# Designing a minibinder for a Corynebacterium DUF6668 protein

The most distinctive residue of this site was a phenylalanine in a loop near the target's N-terminus, surrounded by the starting minibinder's hydrophobic side chains. The target was a DUF6668 family protein from Corynebacterium, possibly just one domain of it. All structures and outcomes here are computational predictions, and none was measured experimentally.

Target: MPATFAPAFWLVAAHGGAGVTTLERFWLPAADASRTWPQEDDSTACVVVARSTKAGLEAAGQTILNDTGAANIVGLVVVADVPGKLPKDLMHKLRMLEEQLPVWRIGYLPKLRLVDEEQLASWQPGDEIDTSRKAKKLGLDERVPAQVVRVGDEIFTTVRAHRDQSATAQDS

Starting binder: SDRYTLKEAVQAAPGIIQEHKPEVFGMTYDELAEFLARKFRENGVDGVSDELLKEVVDYEPKILPLRN

A model of the two together, with the target as the first chain:
Amino acid sequence: MPATFAPAFWLVAAHGGAGVTTLERFWLPAADASRTWPQEDDSTACVVVARSTKAGLEAAGQTILNDTGAANIVGLVVVADVPGKLPKDLMHKLRMLEEQLPVWRIGYLPKLRLVDEEQLASWQPGDEIDTSRKAKKLGLDERVPAQVVRVGDEIFTTVRAHRDQSATAQDS
Amino acid sequence: SDRYTLKEAVQAAPGIIQEHKPEVFGMTYDELAEFLARKFRENGVDGVSDELLKEVVDYEPKILPLRN
């Protein structure tokens, strides 16, 4: 069968309001799985997304235990719900999850309230990360925050490494 | 002449793909090339040949995150 265009990885919300729509807009290689597990395409890599709340981390734990069929959970993205340090109890829960799978953290993004989702900038692999003070002042409609780019790039690199390993083991 | 370059077409493709998720997923690469050609023409990108648009689809880093 001819190859088809697919995202590099799917985003699976552990709960409502996890931030998947925002991350899909930021990360060109990603797609919202609409809270289902992909079964039919060449891309079965999934990343679970949750807020850094008690309910969010509990929902993440439940989601990563699901029978996903052909889908593979490559990691968890935890998005901050408020600014500041994560309380000790939540940090402990997060560290327990880190023993099971890769966890990427995205800090609080206060500028999200200043833009509509349709206006968000997008990042793709190969884009340069501008860390200058001038770039940090840009709105989310002009620039994807460096922390968000780094997480997207790390996930993309992880997925590409897994696919390269699978391709060399393939029988056809 | 004042035709769009391959570089300009490739630069426009990510925005089009972003706006048409999830519709573009599951297309063959020939179908994706035809889809992008239509969207380029709808957005006033004239003079981009079908052959050039096939090269856009083959441009791995920006359009084909899982290919090659």
């Amino acid at each position: 069968m001819p190859a088809t265009f697919a995202p590099a990885f799917w985003l699976v919300a552990a709960h409502g309001g996890a931030g998947v729509t925002t991350l899909e807009r930021f990360w060109l290689p990603a797609a919202d799985a609409s809270r289902t597990w992909p079964q039919e395409d060449d891309s079965t890599a999934c990343v679970v997304v949750a807020r850094s709340t008690k309910a969010g981390l509990e929902a993440a734990g439940q989601t990563i235990l699901n029978d996903t069929g052909a889908a593979n959970i490559v990691g968890l993205v935890v998005v901050a719900d408020v600014p500041g340090k994560l309380p000790k109890d939540l940090m402990h829960k997060l560290r327990m999850l880190e023993e099971q799978l890769p966890v990427w953290r995205i800090g609080y993004l206060p500028k999200l309230r200043l833009v509509d989702e349709e206006q968000l900038a997008s990042w793709q692999p190969g884009d340069e990360i501008d860390t200058s003070r001038k770039a940090k002042k840009l709105g989310l409609d002009e620039r994807v925050p460096a922390q968000v780019v780094r997480v997207g790039d790390e996930i993309f690199t992880t997925v590409r490494a897994h696919r390269d390993q699978s391709a060399t083991a393939q029988d056809s | 002449s004042d035709r769009y370059t391959l570089k300009e077409a490739v630069q426009a493709a990510p925005g089009i793909i972003q706006e048409h998720k999830p519709e573009v997923f599951g297309m063959t690469y020939d179908e994706l090339a035809e889809f992008l050609a239509r969207k380029f023409r709808e957005n006033g990108v004239d003079g981009v040949s079908d052959e050039l648009l096939k090269e856009v689809v083959d441009y791995e880093p920006k359009i084909l995150p899982l290919r090659n």

Each mutant was built on and compared with the reference, the best design so far. All mutations were in the binder.

## Lysine 21 to proline, glutamate 60 to aspartate, proline 65 to asparagine

Lys21, in helix 1, hydrogen-bonded to the target backbone at Glu24, Trp27, Leu28 and Ala30. Glu60 grazed target Arg160, and Pro65 lay against target Ala8 and Phe156. The mutant ranked far worse, with no reliable pose. Proline cannot donate those bonds and disrupts helices, making it the likeliest culprit.

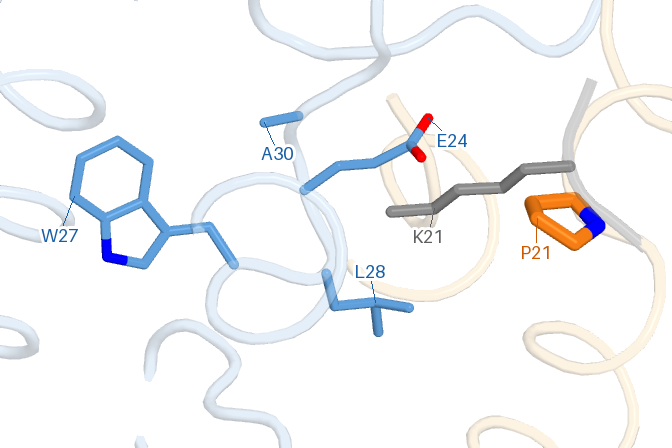
Lysine 21 to proline, overlaid on the reference pose, with the old side chain gray, the new one orange, and target Glu24, Trp27, Leu28 and Ala30 blue. Each close-up shows one of several predicted models, with close polar atoms joined by dashes; some don't hold up in repeat predictions, and the text doesn't count them.

## Glycine 26 to serine, methionine 27 to asparagine

Both loop residues made backbone hydrogen bonds with target Phe5. Predicted affinity fell sharply, and the binder could not be placed reliably. Such bonds need no particular side chain, so contacts alone did not explain this.

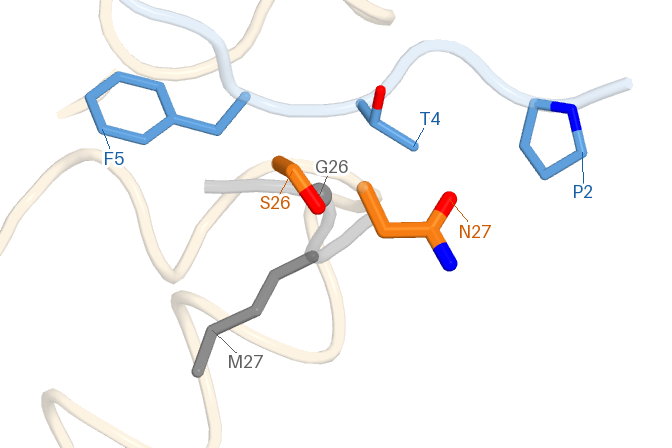
Serine 26 and asparagine 27 overlaid on the reference pose, near target Pro2, Thr4 and Phe5.

## Glutamine 18 to histidine, leucine 32 to phenylalanine, isoleucine 63 to phenylalanine

Gln18 hydrogen-bonded to the target backbone at Glu24 and Arg25, while Leu32 and Ile63 flanked target Phe5. The mutant underperformed in silico. His18 lost those bonds and the pose shifted. Both new rings still touched Phe5, perhaps crowding it.

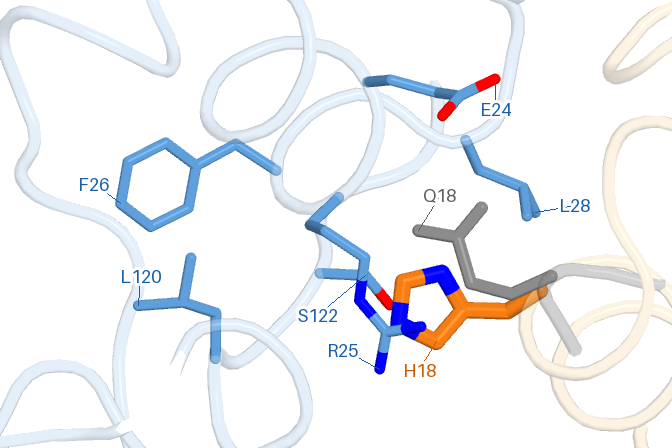
Glutamine 18 to histidine, near target Glu24, Arg25, Leu28 and Ser122.

## Phenylalanine 25 to aspartate, tyrosine 29 to phenylalanine, proline 65 to leucine

Phe25 covered target Phe5, Ala6, Pro7 and Ala31. Tyr29 rested on target Ala3 through Phe5, and Pro65 on Ala8 and Phe156. Binding was predicted to be much weaker, and no dependable pose emerged. A carboxylate probably suited Phe25's nonpolar patch poorly.

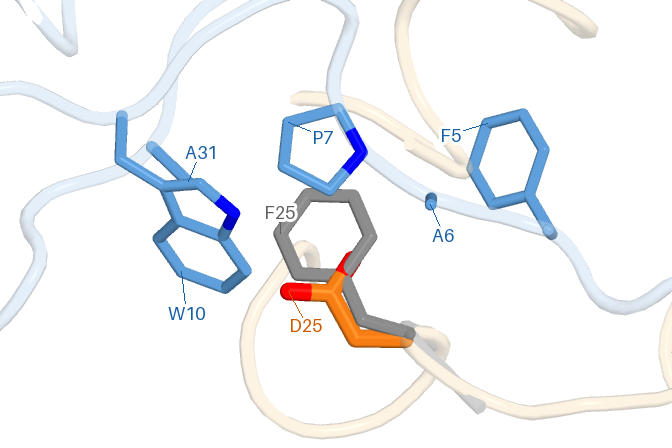
Phenylalanine 25 to aspartate, overlaid on the reference pose, near target Phe5, Pro7 and Ala31.

## Glutamine 18 to serine, leucine 66 to tryptophan

Gln18 bonded to the target backbone, whereas Leu66, in the binder's tail, only brushed target Arg163. The ranking stayed about level, and the reference was kept. Ser18 nearly lost contact, but Trp66 spread across target residues including Phe5, Leu28 and Phe156 and hydrogen-bonded to Gln124. Gain and loss may have cancelled.

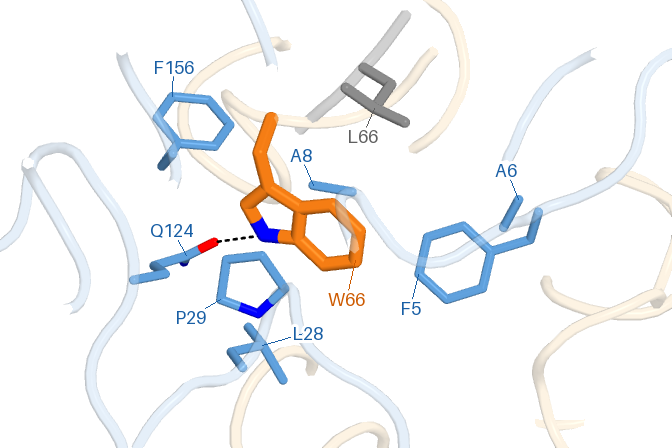
Leucine 66 to tryptophan, with the old binder overlaid on the new pose, near target Phe5, Leu28, Gln124 and Phe156.

## Lysine 21 to methionine, methionine 27 to tryptophan, isoleucine 63 to lysine

Lys21 and Met27 bonded to the target backbone, and Ile63 touched target Phe5. The predicted effect was strongly negative, leaving the pose uncertain. Methionine lacks lysine's hydrogen-bonding amine, though a charge beside Phe5 could also have hurt.

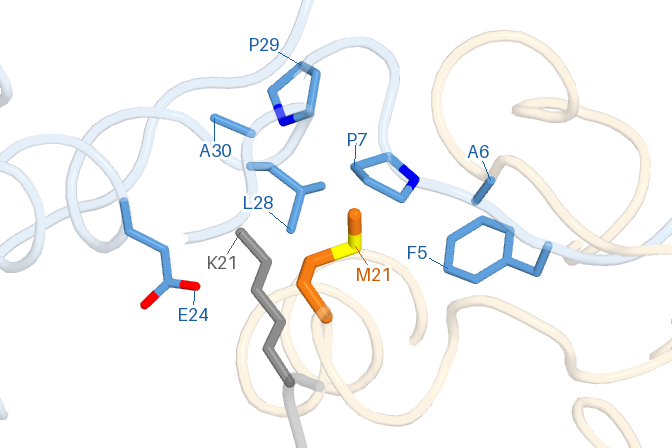
Lysine 21 to methionine, overlaid on the reference pose, near target Glu24, Leu28 and Ala30.

## Isoleucine 17 to tryptophan, valine 24 to tyrosine, phenylalanine 25 to valine

All three original side chains enclosed target Phe5. This mutant ranked far worse and lacked a credible pose. Enlarging two while shrinking the third probably spoiled the fit around that ring.

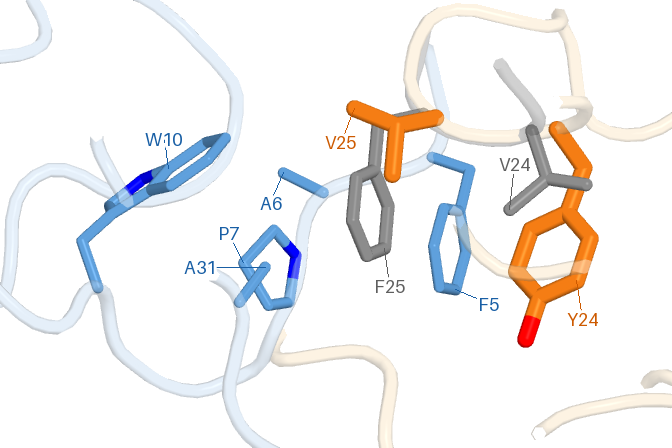
Tyrosine 24 and valine 25, near target Phe5, Pro7 and Trp10.

## Proline 14 to lysine, glutamine 18 to arginine, leucine 64 to phenylalanine

Pro14 touched target Leu28 and Gln124, Gln18 bonded to the target backbone, and Leu64 met target Phe5. The mutant was predicted to bind more tightly and became the reference.

Lys14 and Phe64 kept their predecessors' partners. Arg18 reached the target backbone at Arg25, Leu120 and Ala121, despite Arg25's like charge, and binder Glu19 gained a salt bridge to Arg25. Longer reach and a helix freed of proline may both have helped.

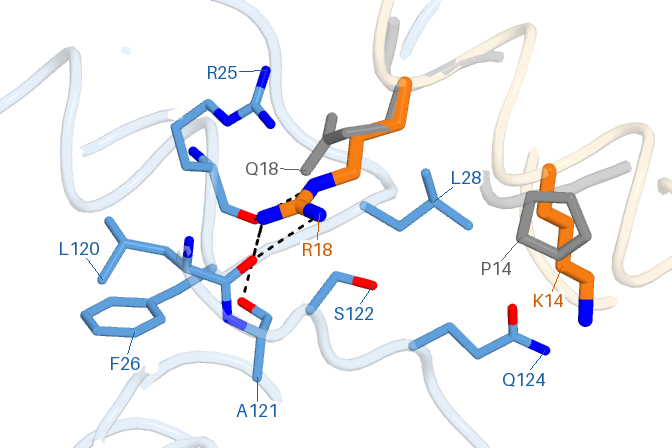
Lysine 14 and arginine 18, near target Arg25, Leu28, Leu120, Ala121 and Gln124.

## Proline 22 to arginine, phenylalanine 25 to leucine

Pro22 had no lasting contact, while Phe25 covered the target's Phe5–Ala31 patch. Predicted affinity fell. Arg22 found no partner, Leu25 traded target Ala31 for Trp10, and binder Arg18 lost backbone bonds. Leucine seemingly filled the patch less well.

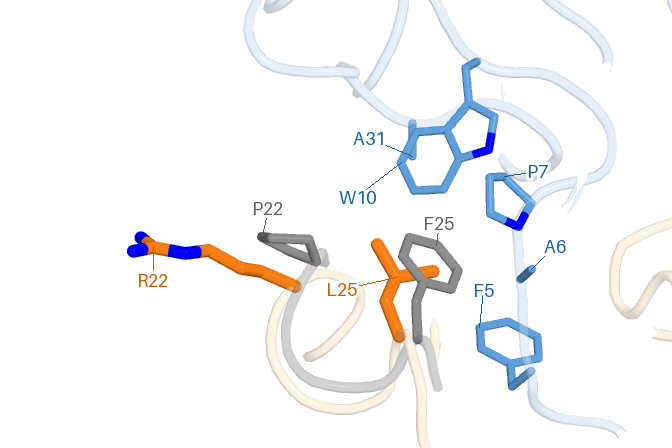
Leucine 25 and arginine 22, with target Phe5, Pro7, Trp10 and Ala31.

## Alanine 9 to leucine, phenylalanine 25 to leucine, phenylalanine 64 to leucine

Ala9 made no steady contact, and both phenylalanines touched target Phe5. The mutant ranked worse. Leu9 stayed unengaged and Leu64 kept Phe5, but Leu25 lost target Pro7 and Ala31, again suggesting poorer coverage.

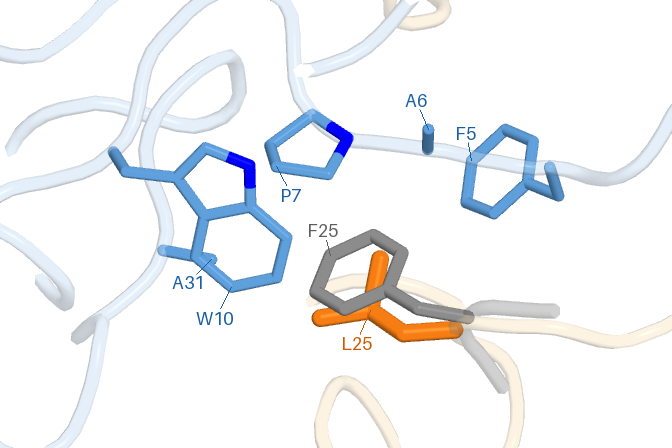
Phenylalanine 25 to leucine, near target Phe5, Pro7, Trp10 and Ala31.

## Phenylalanine 25 to aspartate, glutamate 60 to aspartate, phenylalanine 64 to isoleucine

Both rings lay on target Phe5, and Glu60 had no regular partner. Weaker binding was predicted, in a different pose. Neither aspartate engaged, and Ile64 moved to target Pro125. Losing both rings probably released the hold on Phe5.

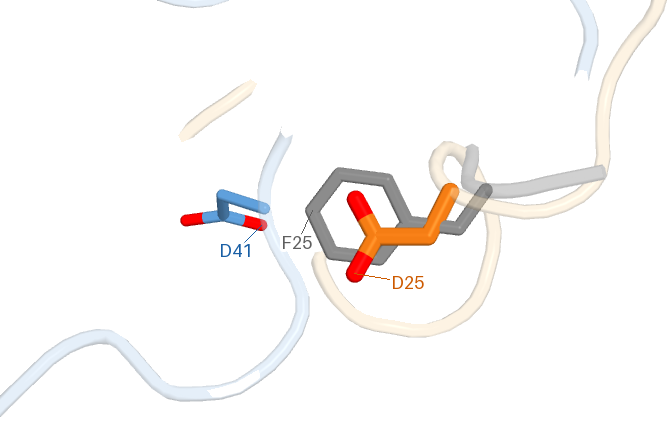
Phenylalanine 25 to aspartate, with the old binder overlaid on the new pose and target Asp41 shown.

## Phenylalanine 25 to valine, threonine 28 to histidine

Phe25 sat on its nonpolar patch, and Thr28 touched target Pro2. The pair underperformed in silico. Val25 lost target Ala6 and Ala31 while gaining Trp10, and His28 touched target Thr4 instead of Pro2. Valine was probably too small.

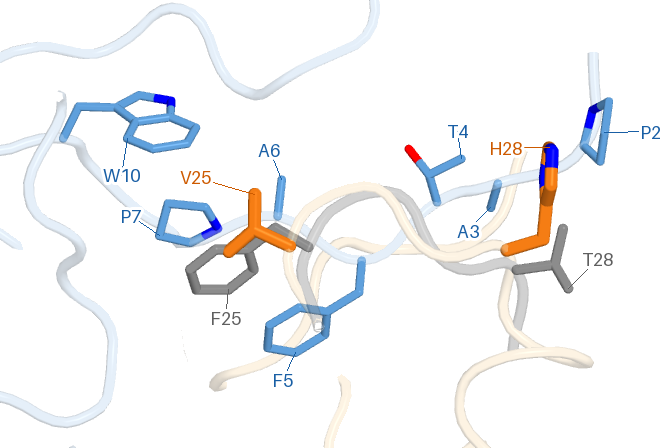
Valine 25 and histidine 28, near target Pro2, Thr4, Phe5 and Trp10.

## Glycine 15 to lysine, phenylalanine 25 to leucine, leucine 66 to phenylalanine

Gly15 lacked a partner, Phe25 held its patch, and Leu66 touched target Ala8, Arg160 and Arg163. The predicted effect was negative. Lys15 added no contact, Leu25 again missed target Pro7 and Ala31, and Phe66 lost Arg160 and a backbone bond to Arg163. Leu25 was the recurring suspect.

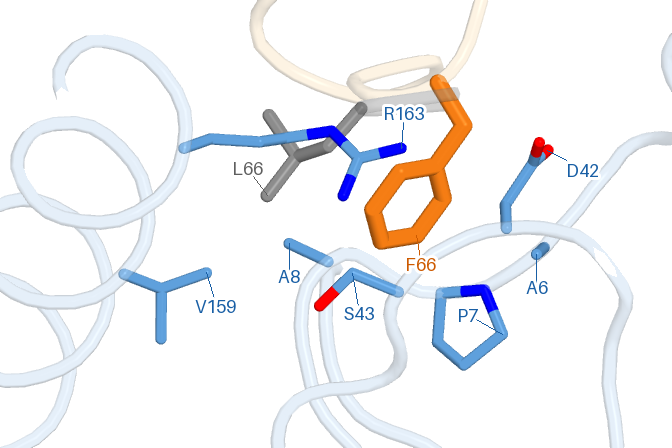
Leucine 66 to phenylalanine, near target Pro7, Ala8 and Arg163.

## Glutamate 60 to tyrosine, lysine 62 to asparagine

In helix 3, Glu60 was unengaged and Lys62 skimmed target Pro125. Predicted affinity rose greatly, and this mutant became the reference.

Tyr60 lay against target Phe5 and Gln124 and hydrogen-bonded to the latter, while Asn62 made only glancing contacts. Binder Lys7, Gln11 and Lys14 gained polar links to target Glu128, Asp127 and Ser122, respectively, although Arg18 lost some bonds. Tyrosine, offering both ring and hydroxyl, was the likelier contributor.

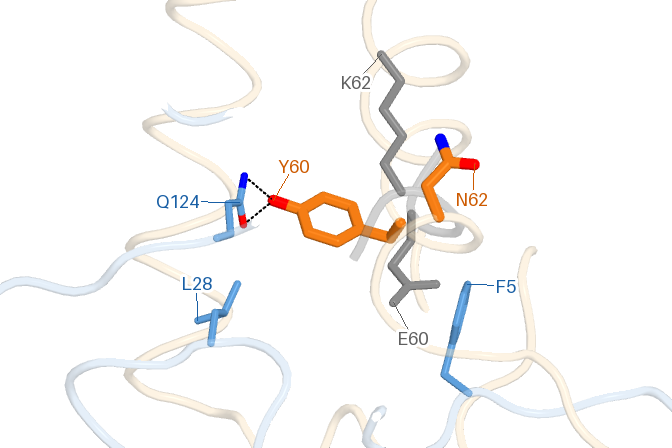
Tyrosine 60 and asparagine 62, with target Phe5, Leu28 and Gln124.

## Glycine 26 to threonine, arginine 67 to valine

Gly26 bonded to target Phe5's backbone. In the tail, Arg67 paired its backbone with target Thr4, salt-bridged Asp42 and hydrogen-bonded to Thr44. Predicted affinity was essentially unchanged, so the reference stayed. Thr26 lost its bond, and Val67 kept only the Thr4 pairing and Ala6 contact. The lost interactions were apparently dispensable.

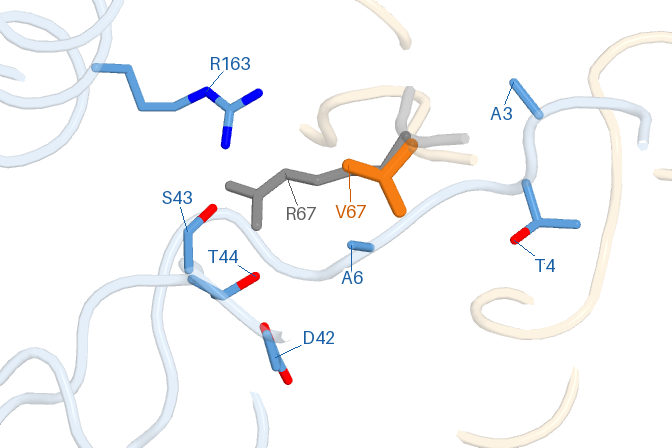
Arginine 67 to valine, near target Thr4, Ala6, Asp42 and Thr44.

## Isoleucine 63 to leucine, arginine 67 to asparagine

Ile63 now rested on target Pro29, Gln124 and Pro125, and Arg67 linked the tail to target Thr4, Asp42 and Thr44. The mutant ranked far worse. Leu63 lost Pro29, and Asn67 lost even the backbone pairing that valine had preserved. Either loss could have been responsible.

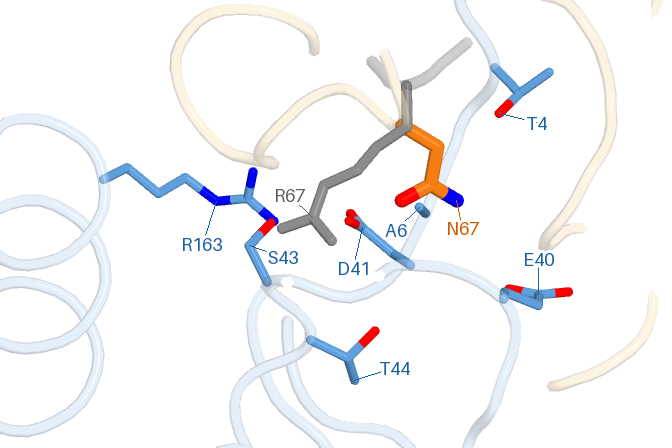
Arginine 67 to asparagine, near target Thr4, Ala6 and Thr44.

## Tyrosine 59 to phenylalanine, tyrosine 60 to phenylalanine

Tyr59 hydrogen-bonded to target Pro125's backbone, and Tyr60 to target Gln124. Predicted binding weakened greatly. Both rings still touched the target, but without those bonds and in a different pose. At least one hydroxyl probably held helix 3 in position.

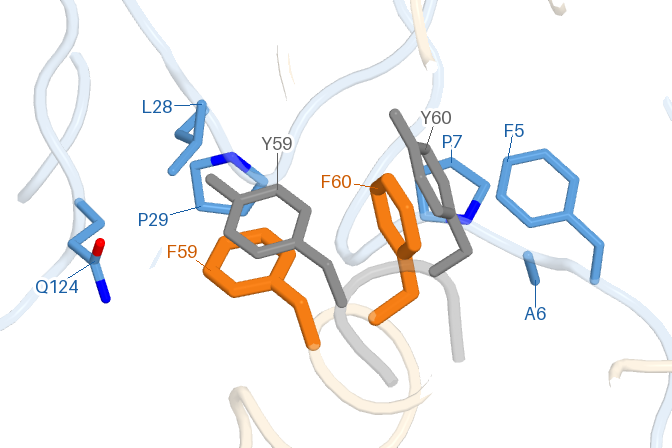
Phenylalanines 59 and 60, with the old binder overlaid on the new pose, near target Phe5, Leu28 and Gln124.

## What this target wants from a binder

The best design carried Lys14, Arg18, Tyr60, Asn62 and Phe64. It ranked far better than the start, with a confidently modelled interface.

Final binder: SDRYTLKEAVQAAKGIIREHKPEVFGMTYDELAEFLARKFRENGVDGVSDELLKEVVDYYPNIFPLRN

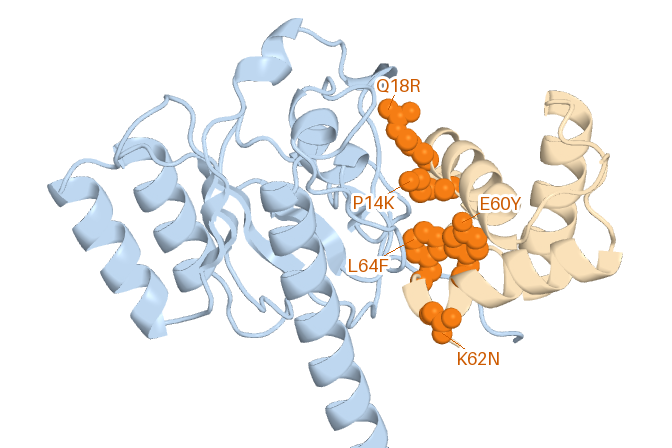
The final complex, with the target pale blue, the binder pale orange and mutated side chains as orange spheres.

The predictions favored a hydrophobic enclosure for target Phe5, formed by binder Leu32, Tyr60, Pro61, Phe64 and Leu66, with Phe25 covering nearby target Ala6, Pro7 and Ala31. They also favored hydrogen-bond donors: Lys21 toward the target backbone between Glu24 and Ala30, long basic side chains at 14 and 18 toward the target's Leu120–Asp127 stretch, and tyrosines at 59 and 60. Backbone pairing with the target's N-terminal loop at binder positions 27, 65 and 67 looked worth preserving, while Arg67's charge seemed optional.

The predictions argued against smaller or charged residues at binder position 25, replacing Lys21, removing both tyrosine hydroxyls, and combining Leu63 with Asn67. Since every mutant carried several mutations, these single-position preferences remained inferences.